Client: My target is a helix-hairpin-helix domain-containing protein from a Gammaproteobacteria bacterium: MKLISQSAVLATFLFSATLNASPVNINTASASDIAKSLSGIGMSKAQQVVKYRQKNGNFQNAADIVLVKGIGSSTYEKNKADILIK

The starting design is a 94-residue minibinder: NERALRQYKRLIRKAERLIREVERLLAAGPSDIEIENLIKQMKVHIQLMKEEIAILEADPNDAEAIDDAELYFEILKRKVRRLQRLKREYIANN

Here is the predicted structure of the unmutated complex.
């Protein structure tokens, strides 16, 4: 059963958002700040980051963000310099 | 690939056994929020690894699944070591 680990939605937003990611603390930042700061992480995924830490406790390493459904190794690698835990 | 999958499954079994052991200790003694949160995180992690293993069993050349499984494997190894250490400290202090 393959549920929605990554929707094959090829919807490319046509507005250009060339914003380079800014560092963001994924243990303290709001979903809005996470979505603004990290490439490839929209509001829905950012809300899942917040939900994950509320349910399971703070992230201990930046790479642990991949434990959030929908965030894989490629998204982590794009953002790793900007993902702070403290 | 086949050897890697066996290693992944072995780590999952080790993690599951350790979790059960620590849950029994916590049921019989004082609570520990750091241990409880680590166990919750490990359970999520194990589920994700099982899903990636299933993908790799169906398509061993899926590059994204290979990368994800390798990353999950490294993360779970660190969490197992951390839970083993926290278990020893819990026993020593209680």
């Amino acid at each position: 059963m393959k549920l929605i680990s990554q929707s094959a939605v090829l919807a490319t937003f046509l507005f250009s958002a060339t914003l380079n990611a800014s560092p963001v603390n994924i243990n303290t930042a709001s979903a809005s700040d996470i979505a603004k700061s990290l490439s490839g992480i929209g509001m829905s995924k950012a809300q899942q980051v917040v939900k994950y830490r509320q349910k399971n406790g703070n992230f201990q390493n930046a790479a642990d963000i991949v434990l959030v459904k929908g965030i894989g190794s490629s998204t982590y690698e794009k953002n790793k310099a900007d993902i702070l835990i403290k | 690939n086949e050897r890697a999958l066996r290693q992944y499954k072995r780590l999952i079994r080790k993690a599951e056994r350790l979790i059960r052991e620590v849950e029994r200790l916590l049921a019989a003694g004082p609570s520990d929020i750091e241990i409880e949160n680590l166990i919750k995180q490990m359970k999520v992690h194990i589920q994700l690894m099982k899903e990636e293993i299933a993908i790799l069993e169906a398509d061993p050349n899926d590059a994204e699944a290979i990368d994800d499984a390798e990353l999950y494997f490294e993360i779970l190894k660190r969490k197992v070591r951390r839970l083993q250490r926290l278990k020893r400290e819990y026993i020593a202090n209680n």

Where do they meet?

Consultant: Binder helices 2 and 3 cover a hydrophobic patch formed by target A63, V66 and L67. Around it lie the target's polar N56 to Q60 stretch, acidic D64, basic K69 and S73. All structures and outcomes here are a model's predictions, plausible but untested by experiment.

Client: What does the binder substitution E64T do?

Consultant: Predicted affinity is essentially unchanged. Neither glutamate nor threonine at this helix 3 position keeps a lasting contact with the target. The starting design remains the running best.

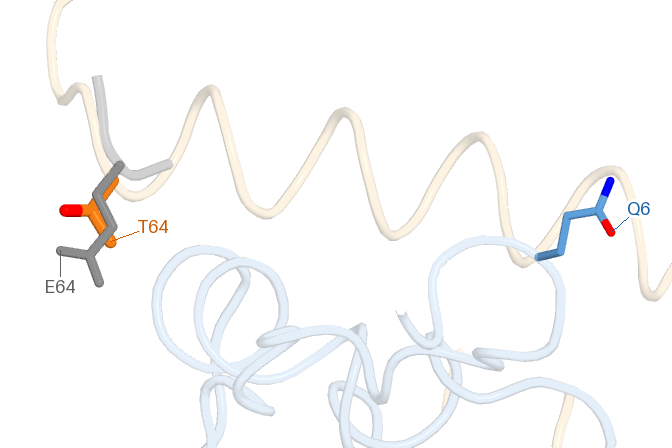
Binder E64T with target Q6, showing the old side chain in gray, the new one in orange and the target in blue. These views use one predicted model apiece and draw its polar contacts as dashes; the text goes by what most predictions agree on, which may be fewer bonds.

Client: What about Y72W?

Consultant: Computed binding goes down. Binder Y72, on helix 3, rests against target V66, whereas the tryptophan mutant cannot be placed reliably. The larger ring system may fit poorly there, and Y72 stays.

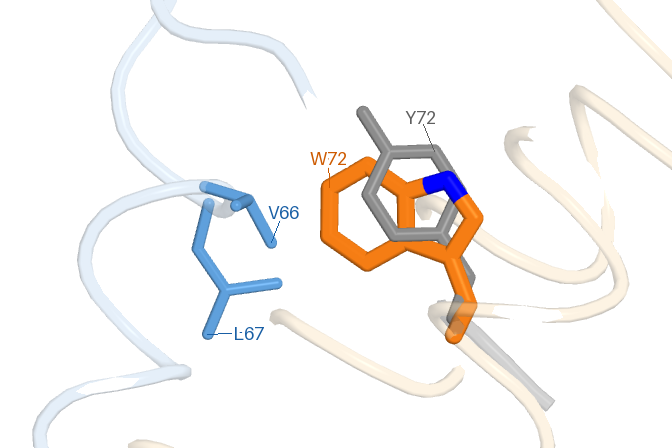
Binder Y72W with target V66 and L67.

Client: And H45L, on helix 2?

Consultant: Predicted affinity rises sharply, making this the running best. Both side chains touch target L67, but nonpolar leucine probably suits that greasy neighbor better than polar histidine. Binder I75 now reaches target L67 too, and binder K40 gains a hydrogen bond to the target's K55 backbone. The gain comes despite losing binder Q41's bond to the target's G57 backbone and binder E51's salt bridge with target K69.

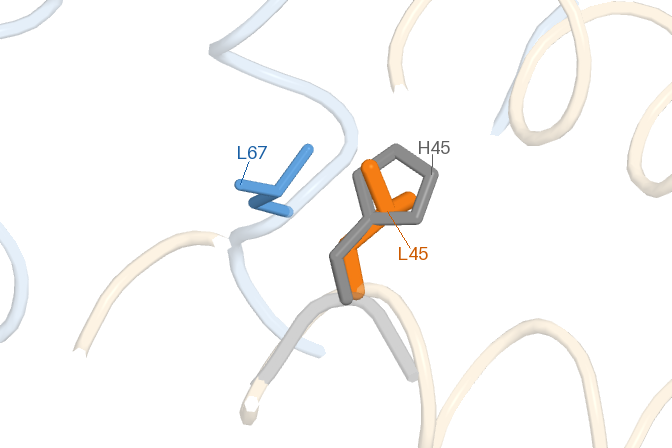
Binder H45L with target L67.

Client: How does K79T fare?

Consultant: It is computed to be strongly unfavorable. Binder K79, on helix 3, forms a salt bridge with target D64. Short, neutral threonine holds no stable contact, so losing the charge pair is the likely cost.

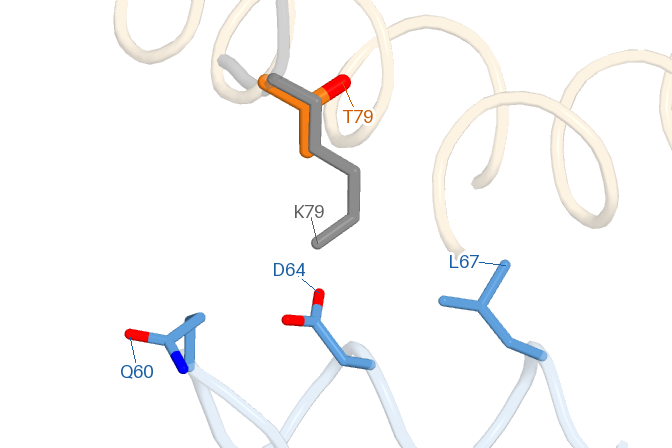
Binder K79T with target Q60, D64 and L67.

Client: What happens with D68N+I75V, both on helix 3?

Consultant: This mutant is a much poorer predicted binder. Binder N68 keeps aspartate's hydrogen bonds to target S73. However, binder I75 sits against target A63 and L67, while the shorter valine only grazes target A63 and D64. Binder K40 also loses target K55 and N56, and binder L71 loses target V66. This mutant cannot separate the two substitutions' effects.

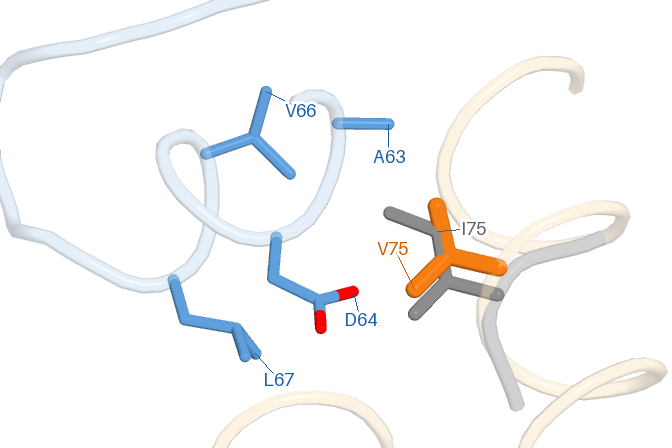
Binder I75V with target A63, D64, V66 and L67.

Client: And I75V alone?

Consultant: Predicted affinity falls steeply, so this substitution is enough to do harm in the present background. Valine, one carbon smaller, again skims target A63 and D64 and misses L67. That suggests looser packing over the hydrophobic patch. The running best still carries only H45L.

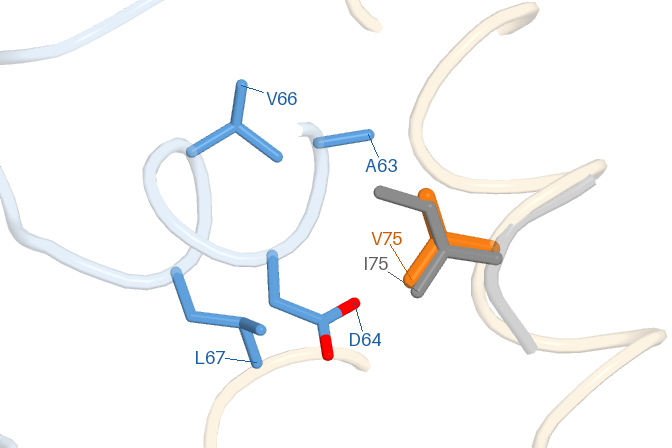
Binder I75V with target A63, D64, V66 and L67.

Client: What does V44I+E64T+D68N do?

Consultant: Computed binding goes up, and all three join the running best. On helix 2, binder I44 keeps valine's contact with target L67 and also reaches target Y52. Binder T64 has no lasting partner, and binder N68 preserves the bonds to target S73. Meanwhile, binder K40 slips off target N56, and binder Q41 loses its bond to the target's N58 backbone. Extra hydrophobic contact from I44 is a plausible explanation, but no mutant isolates it.

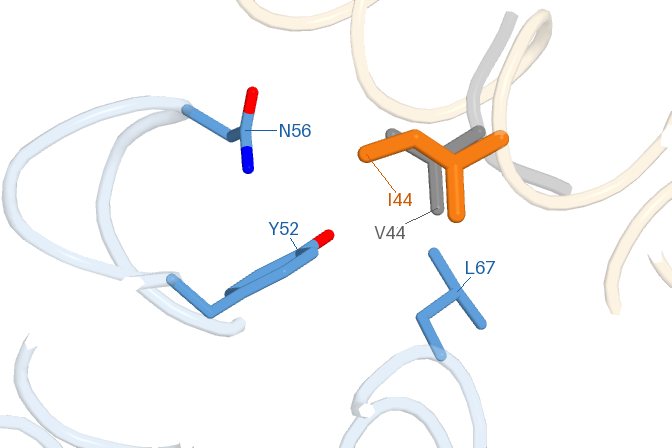
Binder V44I with target Y52, N56 and L67.

Client: How about L45I+D67N+I75L?

Consultant: By the model, it is far less likely to bind. Binder I45 still meets target L67, and binder position 67 only brushes target S73 either way. Binder L75 keeps target A63 but gives up L67. Leucine and isoleucine are the same size, so their branching may matter, though the blame cannot be assigned to one position.

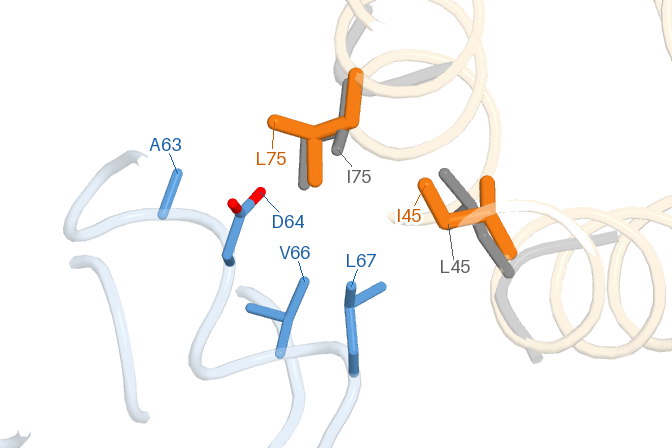
Binder I75L and L45I with target A63, D64, V66 and L67.

Client: And Q41R+T64A+Y72R?

Consultant: Computed binding drops a long way, and the mutant has no dependable placement on the target. In the running best, binder Q41 on helix 2 hydrogen-bonds to the target's N56 backbone, binder Y72 covers target V66, and binder T64 is free of lasting contacts. Long, charged arginines may suit neither the backbone bond nor the nonpolar contact.

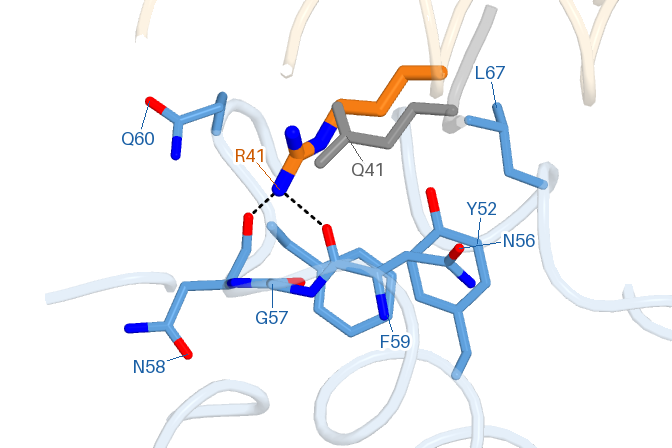
Binder Q41R with target Y52, N56 to Q60, and L67.

Client: What comes of N37Q+N68V+L71A?

Consultant: The combination is computed to be highly unfavorable, with the binding arrangement left uncertain. Beforehand, binder N37 on helix 2 lies against target N56 and G57, binder N68 bonds to target S73, and binder L71 on helix 3 meets target V66 and S73. Valine's side chain cannot hydrogen-bond, and alanine offers little nonpolar surface, so several losses may add up.

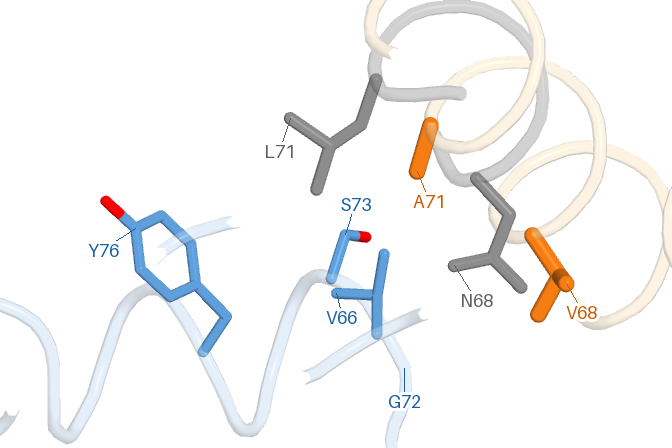
Binder L71A and N68V with target V66, G72, S73 and Y76.

Client: What about K40R+I44V+L45I?

Consultant: Predicted affinity falls sharply. Yet binder R40 keeps the bond to the target's K55 backbone, binder V44 still meets target Y52 and L67, and binder I45 still meets target L67. The contacts do not explain this result.

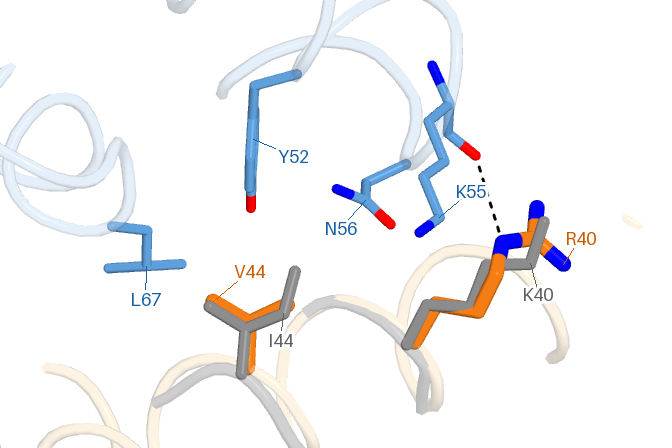
Binder I44V and K40R with target Y52, K55, N56 and L67.

Client: How does Y72L do?

Consultant: It gives a far poorer predicted binder. Tyrosine lies against target V66, but with leucine the model cannot settle on a complex. Since tryptophan also loses, hydrophobicity alone seems insufficient here. Tyrosine's particular shape or its hydroxyl may matter.

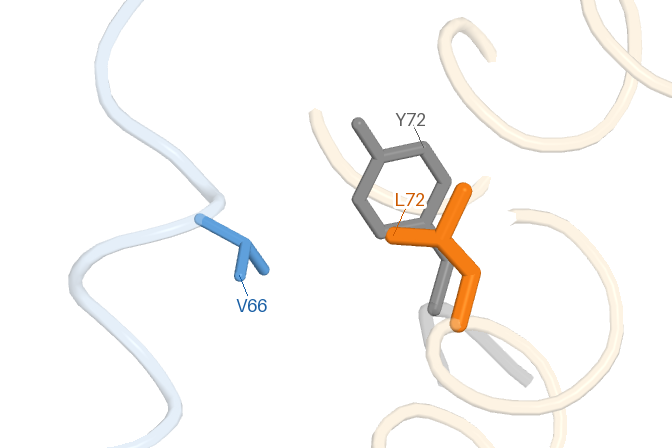
Binder Y72L with target V66.

Client: And I44M+R78V?

Consultant: Computed binding goes down heavily. Binder M44 retains target Y52 and L67. On helix 3, binder R78 lightly contacts target N61, A63 and D64, and valine gives that up. Binder Q41 gains target L67, but binder N37 leaves target N56 and G57, and binder K40 loses its bond to target K55. Either altered seating of helix 2 or the missing positive charge could contribute.

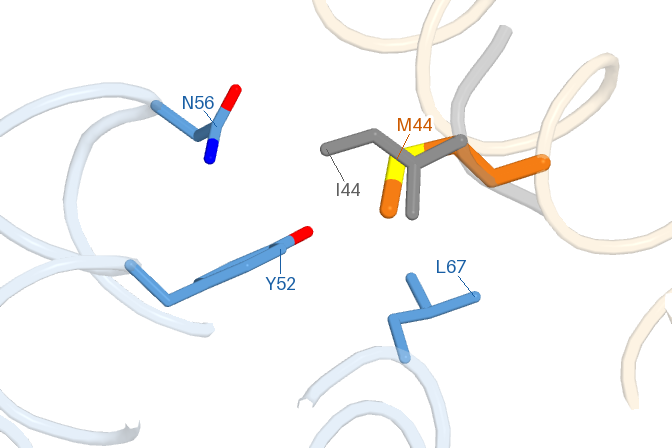
Binder I44M with target Y52, N56 and L67.

Client: What is the result for Q41K+L71Y+I75F?

Consultant: The model finds it much less likely to bind and offers no trustworthy arrangement. The substitutions replace the glutamine bonded to the target's N56 backbone and two aliphatic residues covering target A63, V66, L67 and S73. Aromatic rings may crowd that surface, though the lysine could also be responsible.

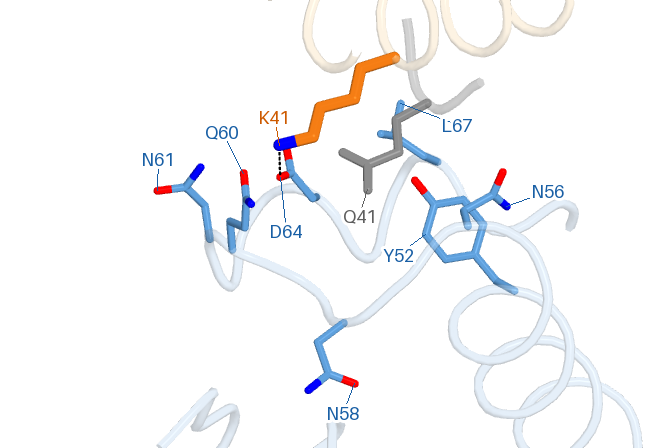
Binder Q41K with target Y52, N56, N58, Q60, N61, D64 and L67.

Client: How about L45A+I75V?

Consultant: Predicted affinity rises, and this mutant becomes the running best. Binder A45 only grazes target L67, where leucine made fuller contact, but binder V75 now holds both target A63 and L67, as isoleucine did. Binder K40 regains target N56, binder Q41 regains the target's N58 backbone, and binder R78 settles against target N61.

Client: Why does I75V behave differently here?

Consultant: Perhaps shrinking both side chains around target L67 lets the helices sit closer, whereas shrinking position 75 alone leaves a gap. That is an inference: L45A never appears alone, and the background now also includes V44I+E64T+D68N.

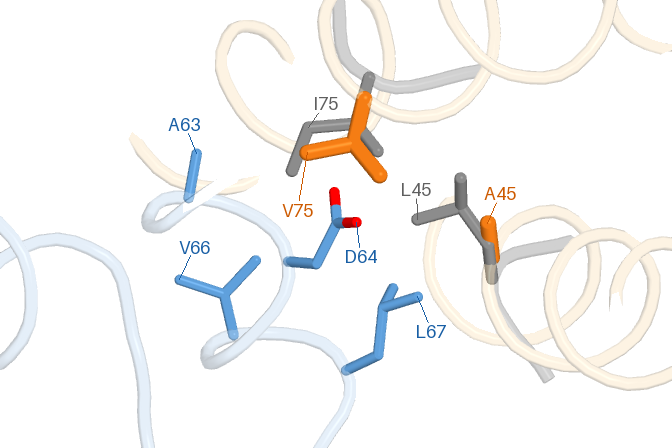
Binder I75V and L45A with target A63, D64, V66 and L67.

Client: What does Y72W+V75F+R78K do?

Consultant: It is computed to be very unfavorable, and its placement is unreliable. In the running best, binder Y72 and V75 cover the hydrophobic patch, while binder R78 hydrogen-bonds to target N61 and forms a salt bridge with target D64. Larger rings may not fit, and lysine may not reproduce arginine's double role. Only Y72W also appears alone, where it likewise loses.

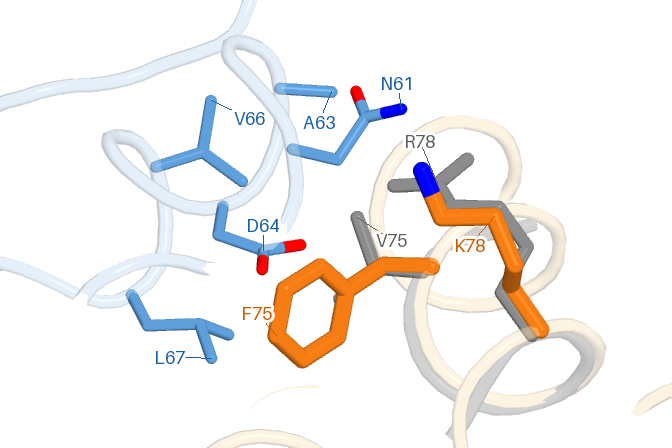
Binder V75F and R78K, overlaid on the earlier design's pose, with target N61, A63, D64, V66 and L67.

Client: And V75K?

Consultant: Predicted affinity plunges, and no well-defined complex emerges. Binder V75 nestles against target A63 and L67. Lysine would put a long, charged side chain on that nonpolar surface, probably at a cost in both space and lost hydration.

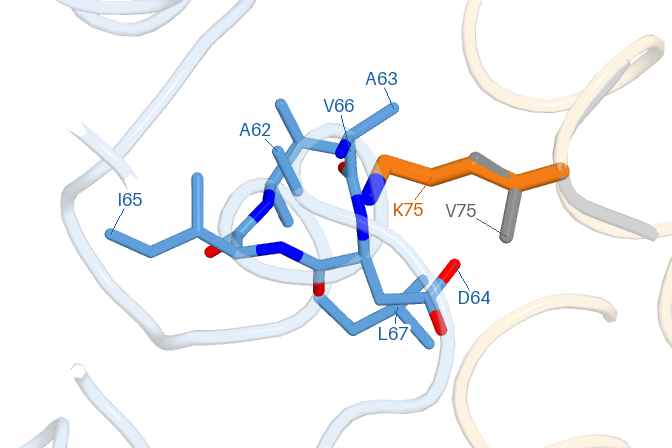
Binder V75K, overlaid on the earlier design's pose, with target A62 to L67.

Client: How does K40L+L71E+R82W fare?

Consultant: This is a much poorer predicted binder, with no reliable fit to inspect. Leucine cannot make binder K40's side-chain bond to the target's K55 backbone. Glutamate puts charge where binder L71 meets target V66, S73 and Y76, and tryptophan adds bulk where binder R82, on helix 3, leans on target Q60. Any of these could contribute.

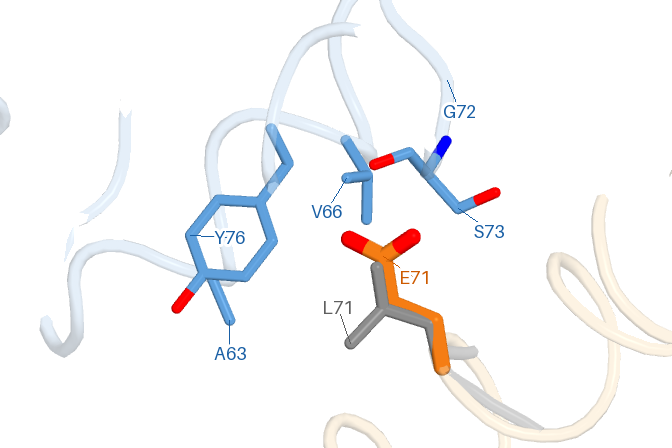
Binder L71E, overlaid on the earlier design's pose, with target A63, V66, G72, S73 and Y76.

Client: What about K79G?

Consultant: Computed binding falls a great deal. Glycine loses the salt bridge to target D64 and supplies no replacement contact. It may also weaken the helix, but the similar result with threonine points to the missing charge pair.

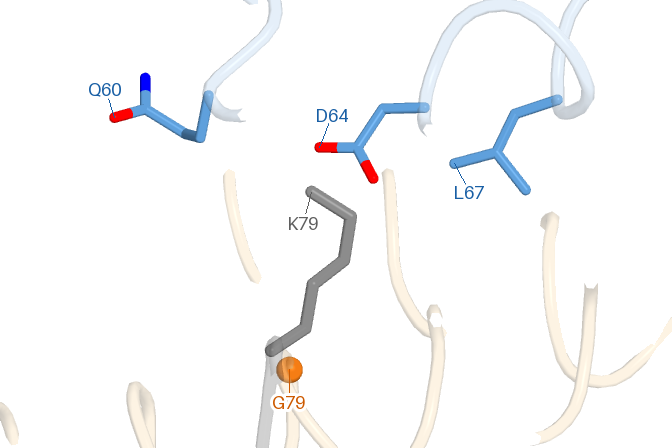
Binder K79G with target Q60, D64 and L67.

Client: Which design is best overall?

Consultant: The one carrying V44I+H45A+E64T+D68N+I75V relative to the start. Its predicted affinity is far higher than the starting design's, and its interface is modelled with confidence.

Its sequence is: NERALRQYKRLIRKAERLIREVERLLAAGPSDIEIENLIKQMKIAIQLMKEEIAILEADPNDATAIDNAELYFEVLKRKVRRLQRLKREYIANN

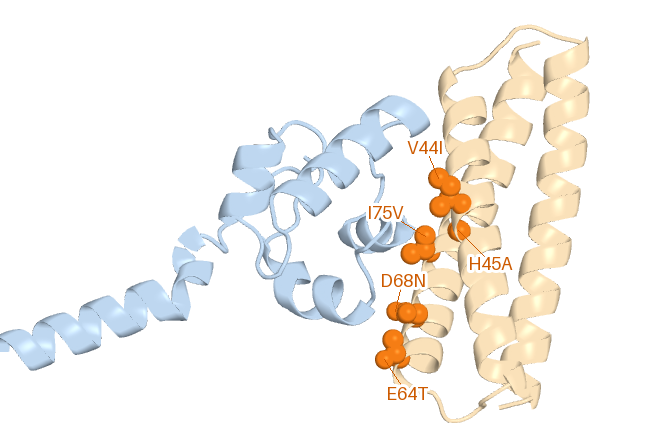
The whole final complex, with the target in pale blue, the binder in pale orange and side chains that differ from the start as orange spheres.

Client: So what does this target want from a binder?

Consultant: The predictions favor a closely fitted nonpolar center. Binder I44, L48 and V75 surround target L67, with I44 also reaching target Y52 and V75 target A63, while binder L71 and Y72 cover target V66. Binder positions 45 and 75 seem best chosen together: leucine with isoleucine and alanine with valine both do well in their backgrounds, but leucine with valine does poorly.

Around that center, they favor polar partners. Binder K40 and Q41 bond to the target backbone at K55, N56 and N58, and binder N68 bonds to target S73. Binder R78 and K79 supply positive charge beside target D64, with the clearest evidence for K79.

They disfavor removing that lysine, swapping binder Y72 for leucine or tryptophan, and putting lysine at binder position 75. Aromatics at binder positions 71 and 75, or an acid at 71, also look risky, although that evidence comes only from combined substitutions.